# Nanobody edits against a HEPN domain-containing protein

The target was a HEPN domain-containing protein from the TACK group.

Target sequence: MDLLKRRALSFLEAAKFSLQKGFYDLAAFNAEQAAQIYLKATLLELIGDYPRTYSLIHLLSELKRVDEKLVDGFIRENKRGLHNLEDAYLTSRYFYKSFDREDGEYLIDLAERVISLCEKLRHSMGKI

Starting nanobody, numbered sequentially along the chain: QVQLVESGGGSVQAGGSLRLSCAASGVIDSIVVMGWFRQAPGKQREFVAAIFFVDDFLYYADSVKGRFTITRDNAKNTMYLQMDSLKPEDTAVYYCNAYRSTTKHTSYDYWGQGTQVTVSS

The two are predicted to dock like this:
Amino acid sequence: MDLLKRRALSFLEAAKFSLQKGFYDLAAFNAEQAAQIYLKATLLELIGDYPRTYSLIHLLSELKRVDEKLVDGFIRENKRGLHNLEDAYLTSRYFYKSFDREDGEYLIDLAERVISLCEKLRHSMGKI
Amino acid sequence: QVQLVESGGGSVQAGGSLRLSCAASGVIDSIVVMGWFRQAPGKQREFVAAIFFVDDFLYYADSVKGRFTITRDNAKNTMYLQMDSLKPEDTAVYYCNAYRSTTKHTSYDYWGQGTQVTVSS
């Protein structure tokens, strides 16, 4: 497992710890980091590079080169959630937005779905 | 198996300082978060401070912000809690906690035996 994916999964576990302890702002922040870093790791593996951006939708859009229909469907189905997850990076650290348990649960689940999408794309590339 | 051993507890007058240590041993390379919790007599255990290993982010309970500082020494696998401007309400048993990453189903919380901190007025 490459170092970036390992780092992303560590953020996901930190998000789960934060949720368990009632630190919902940290759960949201760490979930965003998990998704962002895992997307970058996947782009590096499958495309050879990734854009210098924090936009999750932009990072996801670069994966359309692997499977346009699957990625388009994922973005369309989760667009509002992806904007909320993307925004958590700034809003949780500056305390402009209060998060509750449902927010933390939703954002962690969404981060896990982003990771699952990345794994599905990796499998479809047939690493043979 | 993760073993946690606290030290540095003791008695001090209000306004004083103490430094707690927590040495970690065993299977420690998958630890994701370490932290300090405390329990006063007749109260529930409460969060004090945590350090997240992935980015060295520090998180404090509101009641200790600006007075307590958490740090770690990776070479010694030891976490520290510097407690300044101590108040009688900081009197408690302080527990070291480590949270270990798992691949699927369970998180593991490991706890030390605790160290007593007593702050007299």

Every structure and binding outcome reported here was computed, and none was measured.

## CDR1 and CDR2 contacts

In round 1, V32I/Y59V was predicted to be very harmful relative to the starting design. Binder V32, in CDR1, had rested against target E13 and A14, while Y59, in CDR2, had covered target F23 and L26. The variant could not be placed reliably on the target. Isoleucine may have crowded the first site, or valine may have left the second hydrophobic patch uncovered.

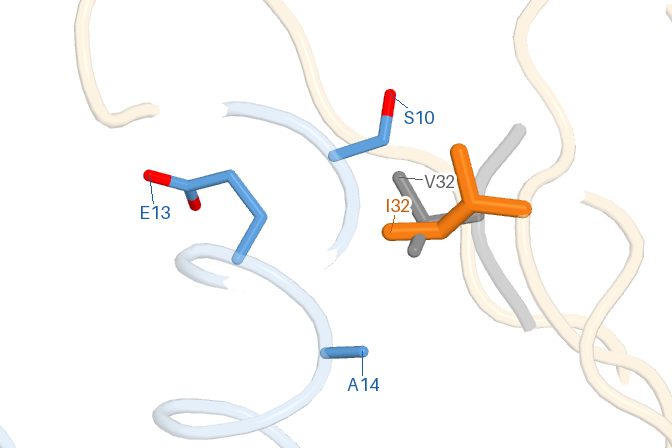
V32I near target S10, E13 and A14, with the old side chain in gray, the new one in orange and target residues in blue. These views use one predicted model apiece and draw its polar contacts as dashes; a bond that most other predictions lack is treated as absent in the text.

## The CDR3 loop

Round 2 tested H105G, which was predicted to be harmful. Binder H105 had made no consistent contact with the target, yet with glycine the binding mode became uncertain. No lost contact explained this, although glycine may have loosened the loop.

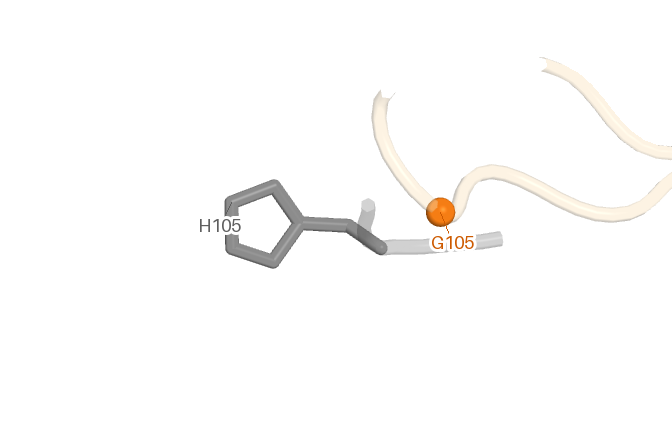
H105G laid onto the earlier design's pose, with no target residue close enough to draw.

R100W, in round 3, was predicted to be very helpful, and the variant became the current lead. Neither arginine nor tryptophan engaged the target consistently, so the contacts did not account for the gain. The large ring may have favored a useful CDR3 shape, or removing a positive charge may have suited a target surface bearing several basic residues.

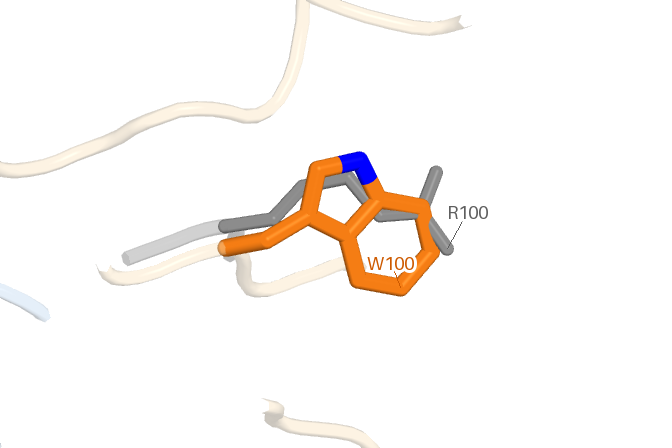
R100W, with no target residue close enough to draw.

Round 4 added Y99W/H105G, a pair predicted to be helpful and carried forward. Binder Y99 had leaned on target F17, whereas W99 also reached target K16 and Q20 and formed a hydrogen bond with E13. Tryptophan offers a broader face than tyrosine, along with a ring NH suited to a carboxylate. Binder S107 gained a hydrogen bond to target E13, D109 lost its bond to target Q20, and G105 only grazed E13. The contacts pointed to W99, but Y99W was not tested alone.

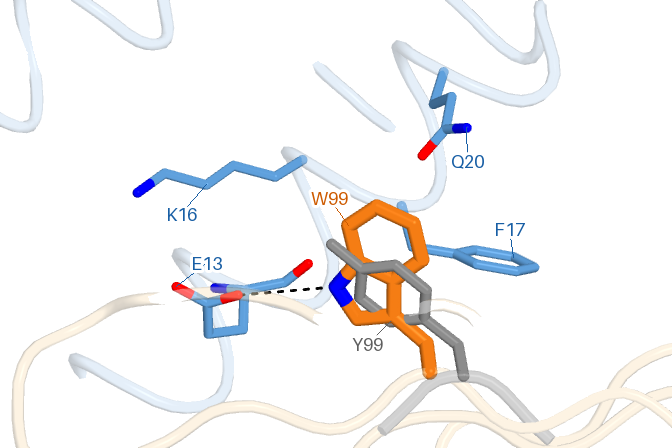
Y99W beside target E13, K16, F17 and Q20.

The prediction for round 5 was that W99E would be very harmful. No reliable complex emerged to show what replaced the tryptophan's contacts. Glutamate probably could not cover target F17, and it put a negative charge where a hydrogen bond donor had faced target E13.

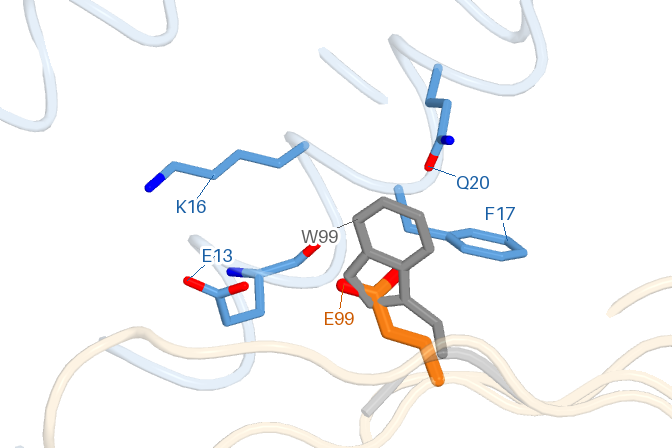
W99E beside target E13, K16, F17 and Q20.

In round 6, N97Y/S101N/G105D was predicted to be harmful. Binder Y97 lay against target F17 and K21, which N97 had only brushed. N101 kept the serine's contact and hydrogen bond with target E13, and D105 lost the glycine's marginal contact with that residue. Fuller contact at position 97 was therefore not enough to improve this combination, and the contacts did not identify the costly edit.

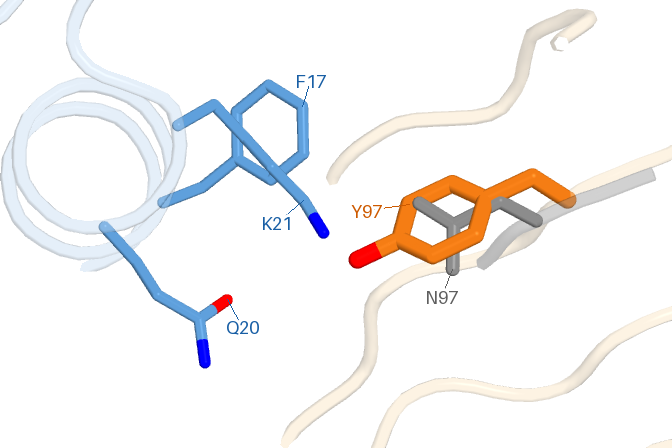
N97Y beside target F17, Q20 and K21.

## CDR1 and CDR2 against the helical face and R93

V32Y/F57L, tested in round 7, was predicted to be harmful. Binder Y32 touched target S10 and E13 but gave up A14, perhaps because the ring could not fit where valine had. Binder F57 had lain against target L26 and R93, while the smaller leucine left both and only skimmed target F11.

Nearby CDR2 contacts shifted as well. Binder V54 lost its backbone hydrogen bond and packing with target R7, and D55 left target F11 while gaining a salt bridge to R7. The new charge pair apparently did not make up for the losses.

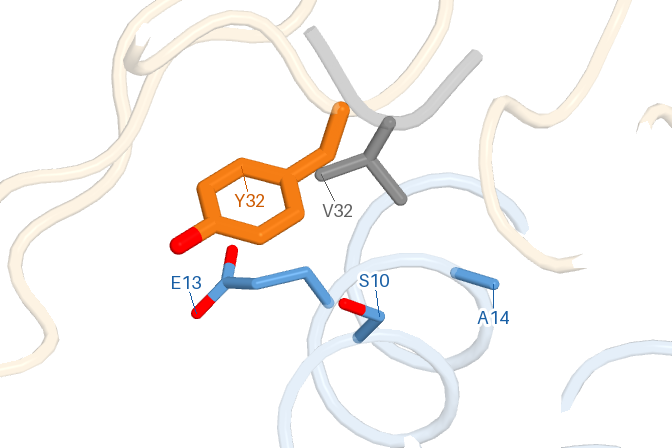
V32Y beside target S10, E13 and A14.

Round 8 combined the CDR2 edits F52S/D55T/F57Y and was predicted to be very harmful. In the current lead, binder F52 covered target A14, F17 and L26, and D55 touched target F11 and formed a salt bridge with R93. The variant had no well-defined position on the target. Serine removed a large hydrophobic surface and threonine removed the charge, either of which could have mattered. Tyrosine preserved the ring at position 57, but its own effect could not be separated.

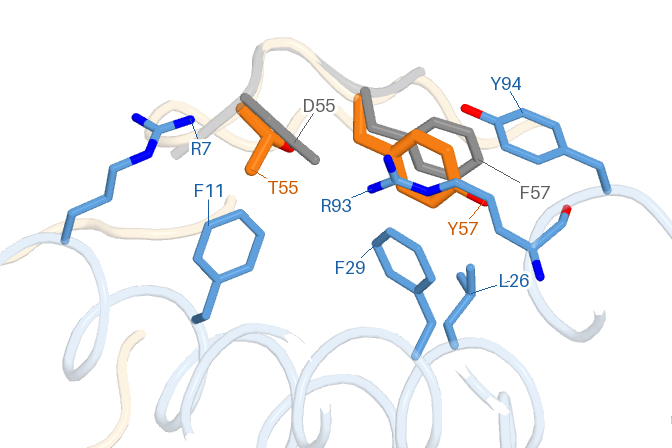
F57Y and D55T laid onto the earlier design's pose, near target R7, F11, L26, F29, R93 and Y94.

## Polar positions in CDR3 and CDR1

For round 9, S107R/D109Q was predicted to be very harmful. Binder S107 had formed a hydrogen bond with target E13, and D109 a salt bridge with target K21. The modelled binding mode was unreliable after the change. Glutamine cannot form that salt bridge, and arginine, although complementary to E13, may have been too long or too close to target K16.

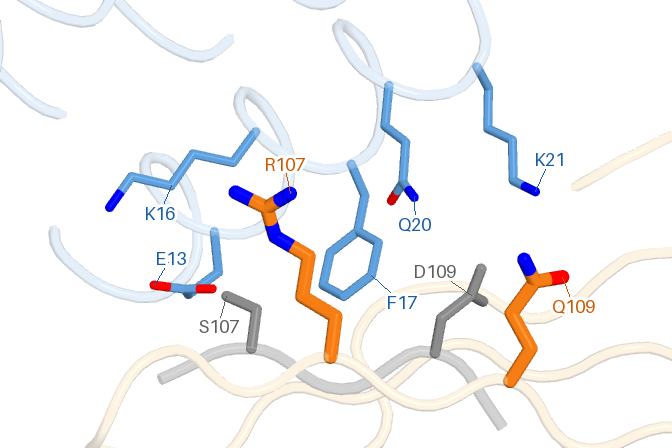
S107R and D109Q near target E13, K16, F17, Q20 and K21.

Round 10 introduced I28T/S30D/T102D, which was predicted to be helpful, and all three edits entered the current lead. Binder positions 28 and 30 in CDR1 and 102 in CDR3 had no persistent target contact before or after. Elsewhere, binder W99 gained contact with target K21, while S101 lost its hydrogen bond to target E13. The added negative charge may have complemented the target's lysines and arginines at a distance, or the loops may have settled differently. No single edit could be credited.

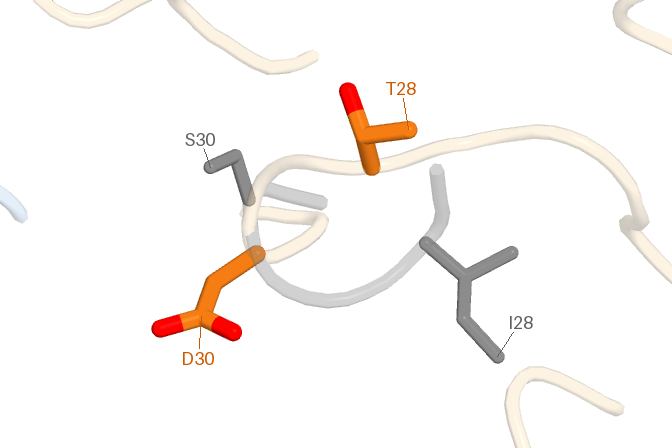
S30D and I28T, with no target residue close enough to draw.

## Contacts along the target's R7 to K21 helix and at R93

In round 11, V54T/W100Y/S101H was predicted to be harmful. Binder T54 kept the backbone hydrogen bond to target R7 and the contacts with S10 and F11, but lost valine's packing against R7. Y100 lacked the faint contact that W100 had made with target E13, and W99 no longer reached target K21. H101 added a hydrogen bond to target E13, which evidently did not rescue the combination. Reduced nonpolar contact was a plausible cause.

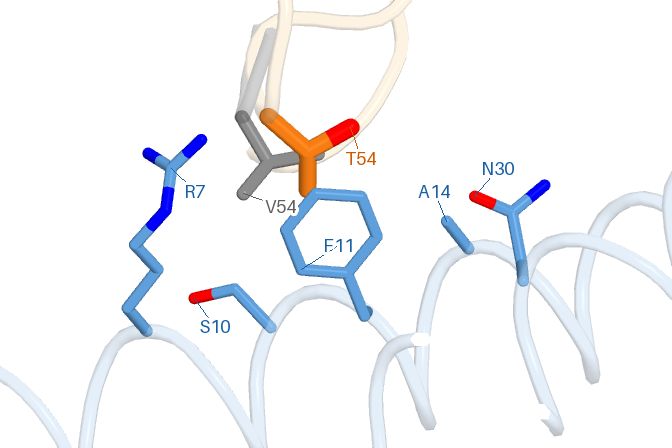
V54T among target R7, S10, F11, A14 and N30.

A very harmful effect was predicted for V32R/D55M in round 12. The variant gave no dependable binding geometry. Methionine might have kept binder D55's contact with target F11, but could not pair with R93 by charge. Arginine placed a long, charged side chain where the compact V32 had met target E13 and A14. Every variant that enlarged position 32 had now fared worse, though each carried another edit.

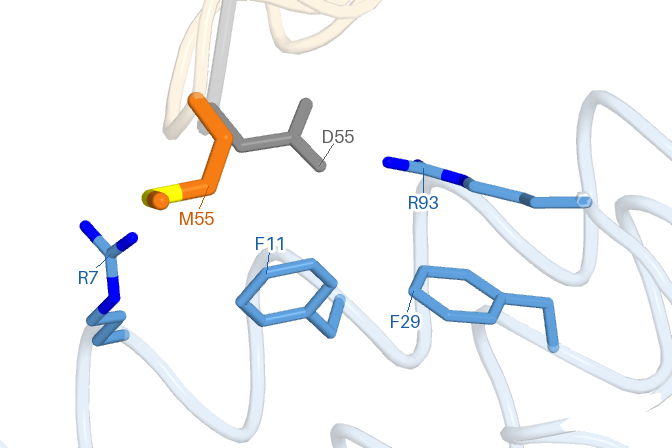
D55M laid onto the earlier design's pose, near target R7, F11, F29 and R93.

Round 13 brought V33A/V54A/G105E, predicted to be very harmful. Binder V33 had touched target F17, and V54 had fitted against target R7, S10 and F11, while G105 had no regular partner in the current lead. The variant's placement was uncertain. Alanine can still make a backbone hydrogen bond, so lost side-chain packing was a likelier cause, though glutamate could also have disturbed CDR3.

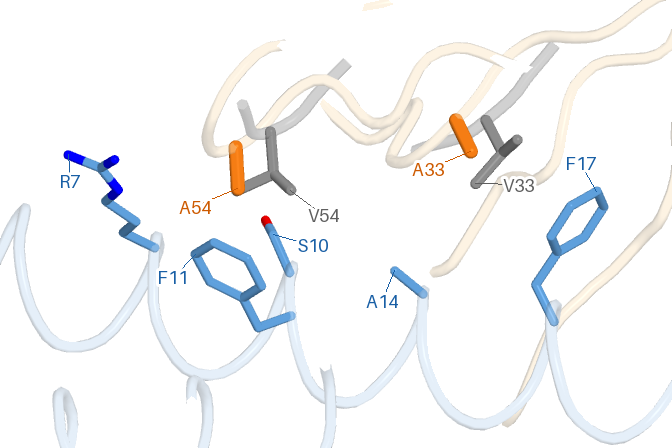
V54A and V33A near target R7, S10, F11, A14 and F17.

F57Q/S101Y followed in round 14 and was also predicted to be very harmful. No trustworthy arrangement of the complex was obtained. Glutamine removed the binder ring that had lain against target L26 and R93, a surface suited to both hydrophobic and cation–π contact. Tyrosine may also have crowded the site where binder S101 met target E13.

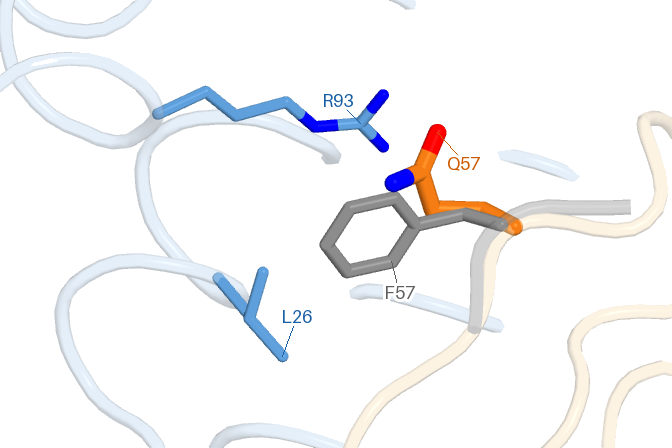
F57Q laid onto the earlier design's pose, near target L26 and R93.

Round 15 tested W99M alone, and the edit was predicted to be very harmful. Binder W99 had spanned target E13, K16, F17, Q20 and K21, with a hydrogen bond to E13, whereas the methionine variant found no settled position. Together with W99E, this suggested that hydrophobicity alone was insufficient and that the site favored a broad ring with a hydrogen bond donor.

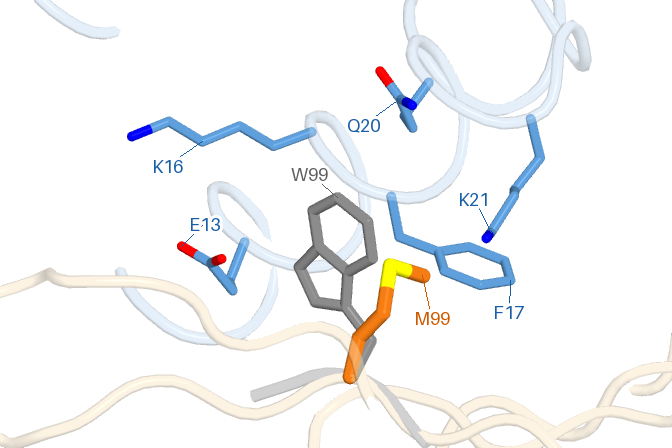
W99M laid onto the earlier design's pose, near target E13, K16, F17, Q20 and K21.

## The complete interface

The best design was the lead from round 10, carrying I28T/S30D/Y99W/R100W/T102D/H105G. It was predicted to be a large improvement on the start, with a confidently modelled interface.

Final nanobody: QVQLVESGGGSVQAGGSLRLSCAASGVTDDIVVMGWFRQAPGKQREFVAAIFFVDDFLYYADSVKGRFTITRDNAKNTMYLQMDSLKPEDTAVYYCNAWWSDTKGTSYDYWGQGTQVTVSS

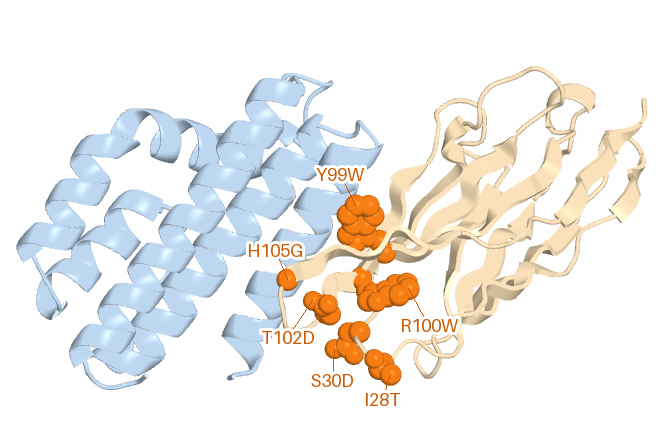
The whole final complex, with the target in pale blue, the binder in pale orange and side chains that differ from the start as orange spheres.

Against this target, the predictions favor aromatic cover of an exposed helical face. Binder W99 spanned the stretch around target F17, while F52, F57, Y59 and framework F47 covered the region from A14 and F17 to F23 and L26. Framework F37 met target K21. Compact valines at binder positions 32, 33 and 54 filled the closer contacts, with the backbone of V54 bonding to target R7.

Around this core, the predictions favor aspartates at binder positions 55 and 109, opposite target R93 and K21, and serines at 101 and 107 beside target E13. They also favor tryptophan over arginine at position 100 and the T28/D30/D102 combination, despite little or no direct contact.

The changes to avoid, on these predictions, are replacing W99 with a nonaromatic residue, stripping the CDR2 rings, enlarging V32, shrinking V33 and V54, and neutralizing the salt bridges. Only the first was tested in isolation, so the others remain inferences from combined edits.